Q: The target is an ABM domain-containing protein: MAYLRTTVARWDMDLFSPEAEEIFRRIGTEGVQVFRRQPGFVRYRLMRADASTTVAVAEWESEALGLAGAQNFRAWLGESGIMDHLTLETRAGDLVAAS

The starting design is a 94-residue minibinder: MKALKKEIKKTEKLIKEETDPEELKFLKRYLKALKEFLKVAKKQKKKYEKGEKIDEKEIVEALKKIEEVQEQDGKGMKHKLVFPFNFSEIYEKD

The two are predicted to dock like this:
């Protein structure tokens, strides 16, 4: 079965601002392509939880592939400058139930 | 392994330049995790090249340590350390 990663990001900006909207557009285009190229990628969802917090869920075919894929996405966050605006906290585990 | 070796060199340079004790402690922990991953990655790549089965558990443990440093030790640090990694360089996709 699959491996699921939940990542809380805390941002240094108002996530309802035009700056944040442009960042979300980049994640939904450039960022999604980074995930699609990674072996074992299944799906990605990004939620704006409040004005300074996002929660992302990424599903992978295995723990090894998920850990490696996450590092490649972090590399893109660094290259794009987005990493400078947030901190990440990840919890992950086996996907034990799904619909 | 080019990206991993590049990150090790970059981190070594940052350690030479940094004067804040908290940042130095973080950078040194990150470097240690990167070097451990390099050891594991080289070991598994040699096994793969010989047609032997890769020990995925060793890779997982080394990557977990890198992520732990990035998220726990790196919290509040000015250095936003990213580790670019081409997973396919270790073993082939099924």
């Amino acid at each position: 079965m699959a491996y699921l990663r939940t990542t809380v990001a805390r941002w240094d900006m108002d996530l309802f601002s035009p700056e944040a909207e442009e960042i979300f557009r980049r994640i939904g285009t450039e960022g999604v392509q980074v995930f699609r190229r990674q072996p074992g990628f299944v799906r990605y969802r990004l939620m704006r939880a409040d004005a300074s917090t996002t929660v992302a869920v990424a599903e992978w075919e295995s723990e090894a592939l998920g850990l490696a894929g996450a590092q490649n996405f972090r590399a893109w966050l660094g290259e794009s400058g987005i990493m400078d605006h947030l901190t990440l906290e990840t919890r992950a585990g086996d996907l034990v139930a799904a619909s | 392994m080019k990206a991993l070796k590049k990150e090790i060199k970059k981190t070594e340079k940052l350690i030479k330049e940094e004067t804040d004790p908290e940042e130095l402690k973080f950078l040194k922990r990150y470097l240690k995790a990167l070097k451990e991953f390099l050891k594991v990655a080289k070991k598994q790549k040699k096994k793969y090249e010989k047609g032997e089965k890769i020990d995925e558990k060793e890779i997982v443990e080394a990557l977990k340590k890198i992520e732990e440093v990035q998220e726990q030790d790196g919290k509040g640090m000015k250095h936003k350390l990213v580790f670019p990694f081409n997973f396919s360089e270790i073993y082939e996709k099924d």

Where do they meet?

A: The binder's third helix and the following loop lie against a helical stretch of the target, from Glu63 to Ala75, and reach its strand residues Arg5 and Leu88 to Thr90. All structures and binding outcomes here are computer predictions, not measurements.

Q: What do E67K, K75R and N86Q do in the first round?

A: The variant is predicted to bind far worse, with no reliable placement. Binder Glu67, in helix 3, forms salt bridges with target Arg5 and Arg74, which would probably repel lysine. The other two mutations affect loop residues without steady contacts.

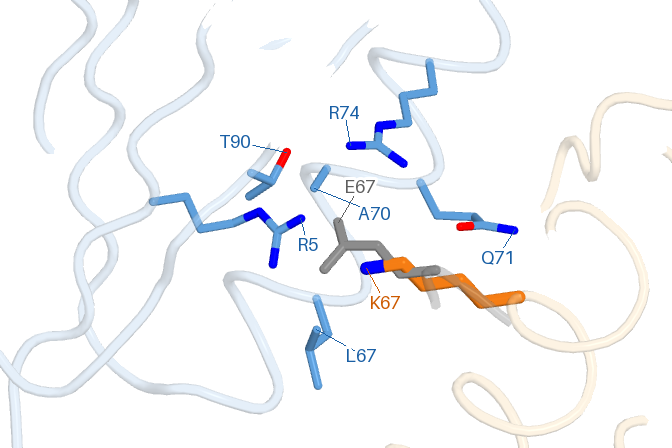
E67K near target Arg5 and Arg74, with the old side chain gray, the new one orange and target residues blue. Here and below, any dashes link polar atoms that lie close in one sampled model; the discussion ignores those that don't recur across predictions.

Q: What about A41L and V82T?

A: The modelled interface improves, and this becomes the parent sequence. In the binder's loop, Thr82 keeps valine's contact with target Arg74 but loses Ala75, while Leu41 in helix 2 stays off the target. These contacts don't explain the gain.

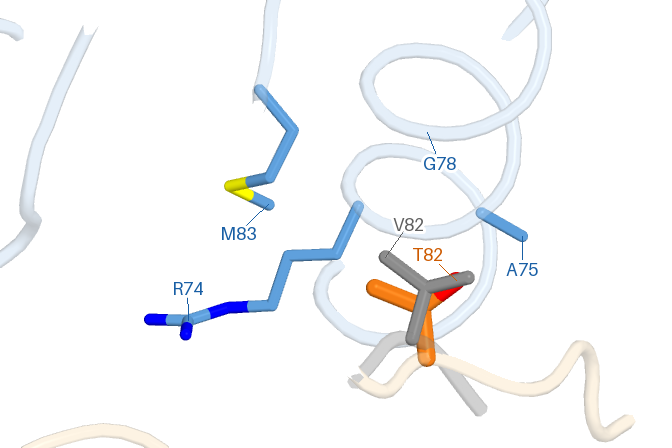
V82T beside target Arg74, Ala75 and Met83.

Q: And F37L, K65N and E89D?

A: They are predicted to stabilize the complex, and all carry forward. These positions, in helix 2, helix 3 and the loop respectively, have no lasting target contact before or after, so the cause is unclear.

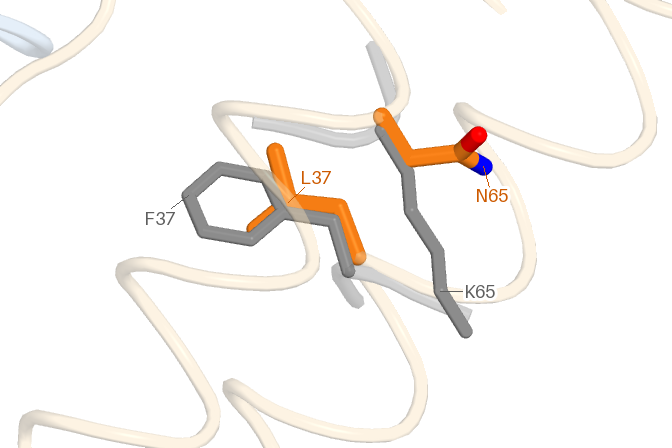
F37L and K65N, with no target residue close enough to draw.

Q: How do Q70D, E71D and K80V fare?

A: Predicted binding is far worse, so the parent sequence stays. In helix 3, Glu71 pairs with target Arg74 and hydrogen-bonds to Thr90, whereas aspartate, probably too short, only grazes target Leu88. Binder Asp70 loses a hydrogen bond to target Gln71, loop residue Val80 leaves target Met83, and the binder shifts.

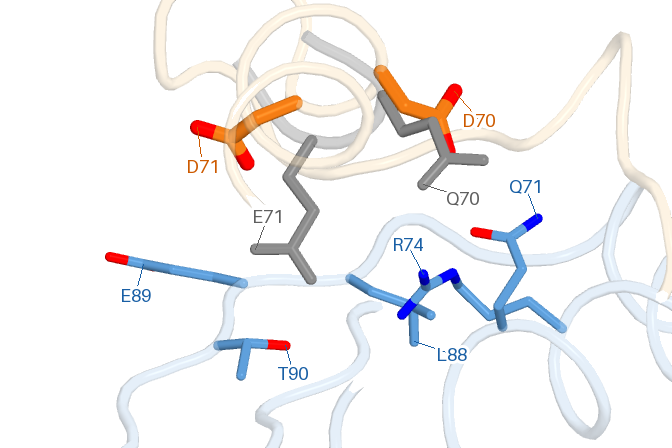
E71D and Q70D near target Gln71, Arg74 and Thr90.

Q: What happens with Q70R, T82G and F87L?

A: The modelled interface deteriorates sharply. Binder Arg70 still bonds to target Gln71 but brings positive charge beside target Arg74, which loses its salt bridge to binder Glu67. In the loop, Gly82 hardly reaches Arg74 and Leu87 loses target Ala68, so all three may contribute.

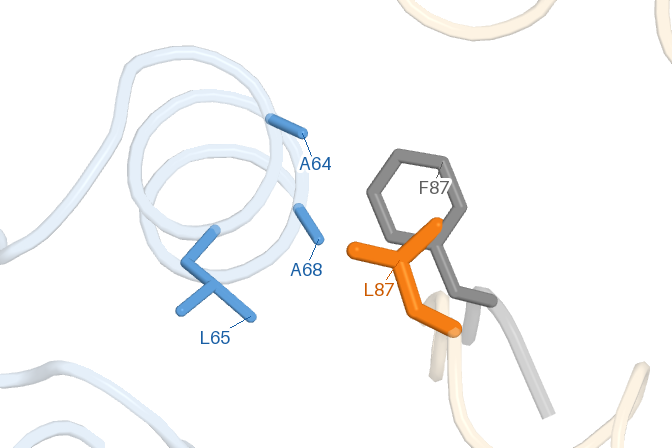
F87L beside target Ala64, Leu65 and Ala68.

Q: And E56P, E67R and F85L?

A: This variant is far less likely to bind, by the model, and has no dependable pose. Binder Arg67 would face the two target arginines that glutamate pairs with. Proline may also disturb helix 3 where Glu56 meets target Ala64, while Leu85 removes a loop ring resting on target Ala68.

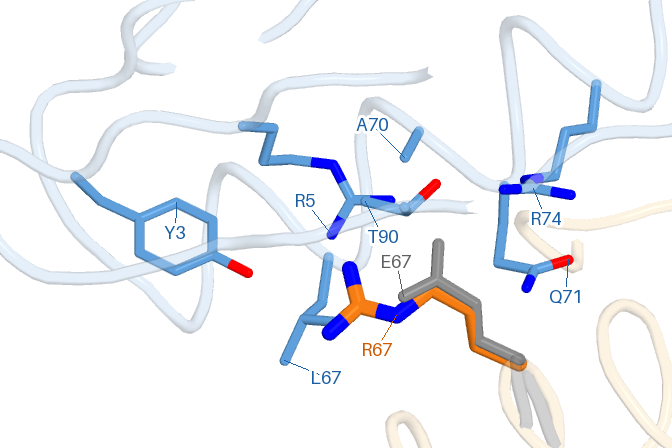
E67R laid onto the earlier design's pose, near target Arg5 and Arg74.

Q: What of E56Q, E67P, E71V and K80R?

A: A far weaker binder is expected, with no convincing placement. Both binder glutamates that pair with target Arg74 disappear, and proline may break helix 3. That plausibly outweighs the milder mutations at 56 and 80.

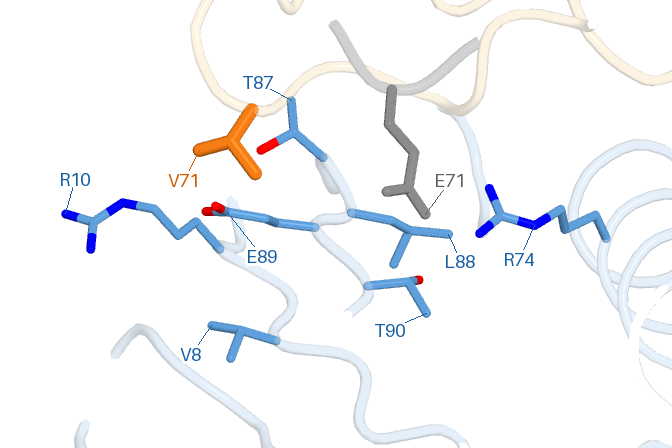
E71V laid onto the earlier design's pose, near target Arg74, Leu88 and Thr90.

Q: Suppose E56W is paired with F85L?

A: Predicted binding is about unchanged, and the parent sequence stays. Binder Trp56 still touches target Ala64. Binder Leu85 keeps the contact with target Ala68 and the backbone hydrogen bond to Asn72, suggesting that a ring is dispensable here.

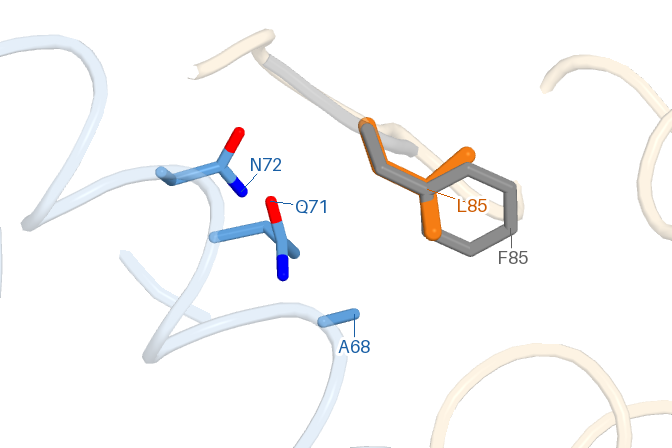
F85L beside target Ala68, Gln71 and Asn72.

Q: What follows from E67Y and E71K?

A: They are predicted to destabilize the complex greatly. Binder Tyr67 trades its salt bridges for packing and hydrogen bonds to the backbone of target Leu67 and Gln71, while binder Lys71 finds no steady partner. The new contacts apparently cannot replace the charge pairs.

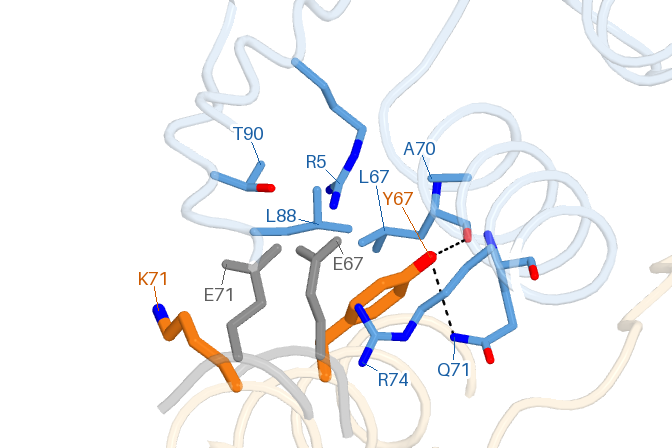
E67Y and E71K near target Arg5, Gln71 and Arg74.

Q: How about K64R, K80E and T82Q?

A: The design is predicted to bind worse. Arg64 in helix 3 preserves a salt bridge to target Glu63, and binder Gln82 exchanges target Met83 for Ala75. Binder Glu80 gains a hydrogen bond to the backbone of target Asp84, but bringing two acids together may cost more.

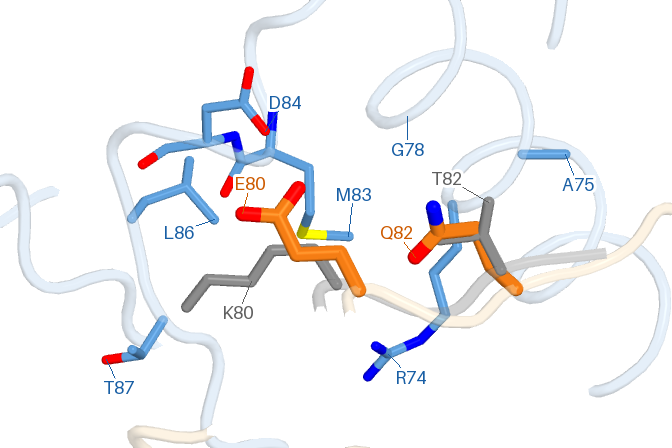
T82Q and K80E near target Arg74, Met83 and Asp84.

Q: And K42E, E68N, Q72N and F85Y?

A: A stronger binder is expected, and all four enter the parent sequence. The first three lie in helices 2 and 3, without steady target contacts, and binder Tyr85 keeps phenylalanine's partners. Elsewhere, binder Leu63 gains target Ala68, and binder Phe87 swaps target Ala64 for Pro39. No single mutation can be credited.

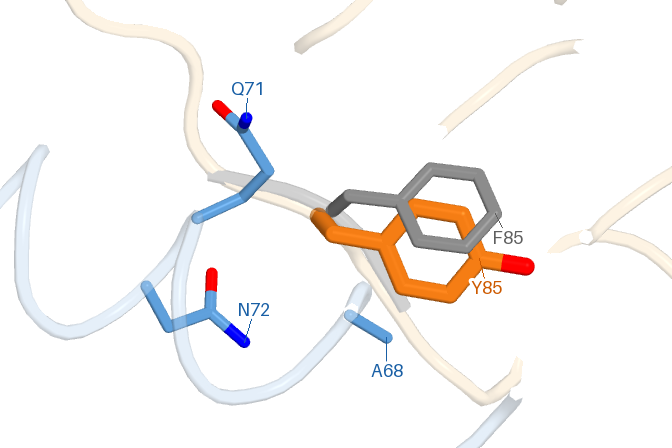
F85Y beside target Ala68, Gln71 and Asn72.

Q: What do A3T, K32E and P84F do?

A: The design is more likely to bind, by the model, and becomes the parent sequence. Loop residue 84 moves from target Ala75 to Asn72, and binder Thr82 loses target Met83. The larger ring may help, but so might the mutations in helices 1 and 2, though neither engages the target.

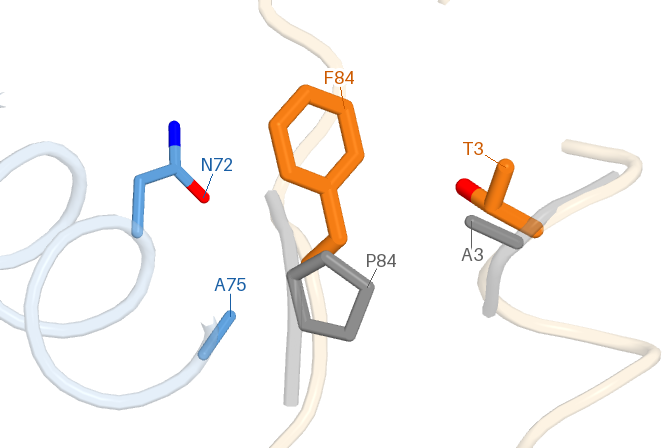
P84F and A3T, with target Asn72 and Ala75.

Q: What about E67F, K80L and F84W?

A: The modelled interface deteriorates severely, leaving no trustworthy pose. Binder Phe67 cannot form glutamate's salt bridges, a likely cause. Replacing binder Lys80, which bonds to the backbone of target Leu86, or enlarging the ring beside target Asn72 may also matter.

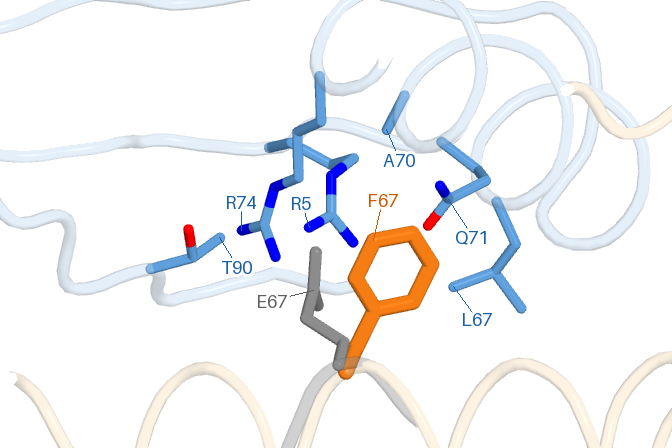
E67F near target Arg5 and Arg74.

Q: How do F84Y and F87N turn out?

A: They are predicted to destabilize the complex. Binder Tyr84 adds a hydrogen bond to target Glu79, but binder Asn87 only skims target Pro39, Leu65 and Ala68, where phenylalanine nestles. Losing that nonpolar packing probably outweighs the new bond.

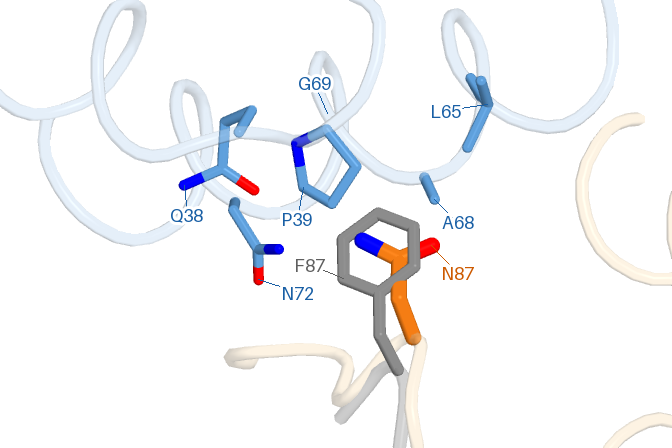
F87N near target Pro39, Leu65 and Ala68.

Q: And a round with I66T, E67K and Y85F?

A: The variant is expected to be a much weaker binder and cannot be placed reliably. Ile66 in helix 3 only brushes target Gln71, and binder Phe85 appears in earlier parent sequences. Suspicion therefore falls on the charge reversal facing target Arg5 and Arg74.

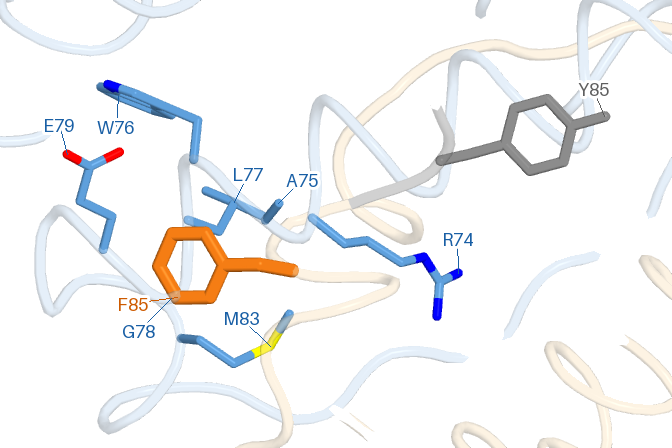
Y85F laid onto the earlier design's pose, with target Arg74, Ala75 and Glu79.

Q: What comes of V60A, L63P, E71Y and F84W?

A: Predicted binding is far worse, with no credible pose. Binder Val60 and Leu63 both lean on target Leu67; alanine offers less surface, and proline may kink helix 3. Binder Tyr71 also forfeits the charge that pairs with target Arg74. The loop tryptophan's effect cannot be separated out.

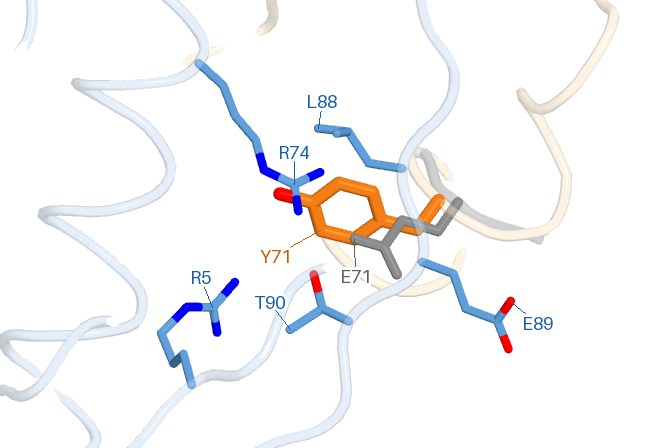
E71Y laid onto the earlier design's pose, near target Arg74 and Thr90.

Q: Which design is best overall?

A: It carries A3T, K32E, F37L, A41L, K42E, K65N, E68N, Q72N, V82T, P84F, F85Y and E89D. Its interface is confidently modelled, and it is predicted to bind far better than the start: MKTLKKEIKKTEKLIKEETDPEELKFLKRYLEALKELLKVLEKQKKKYEKGEKIDEKEIVEALKNIENVQENDGKGMKHKLTFFYNFSDIYEKD

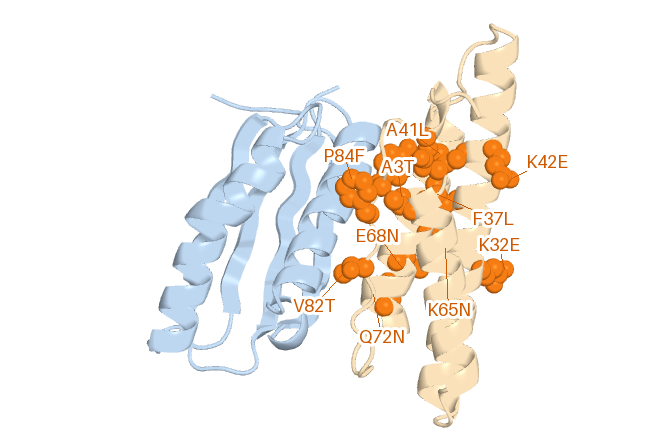
The final complex, with the target pale blue, the binder pale orange and side chains that differ from the start as orange spheres.

Q: What does this target want from a binder?

A: The predictions chiefly favor glutamates at binder positions 67 and 71, facing target Arg5, Arg74 and Thr90. Every variant replacing either fares far worse, though always alongside other mutations. On the same helix, nonpolar Val60 and Leu63 cover target Leu67, positive Lys64 meets target Glu63, and neutral Gln70 bonds to target Gln71.

In the binder's loop, the favored design has Lys80, Thr82 and aromatic rings at 83, 84, 85 and 87, although leucine seems tolerated at 85. The predictions argue against shortening, neutralizing or reversing the two glutamates. More tentatively, they discourage proline in helix 3, charge at 70, an acid at 80 and a smaller side chain at 87.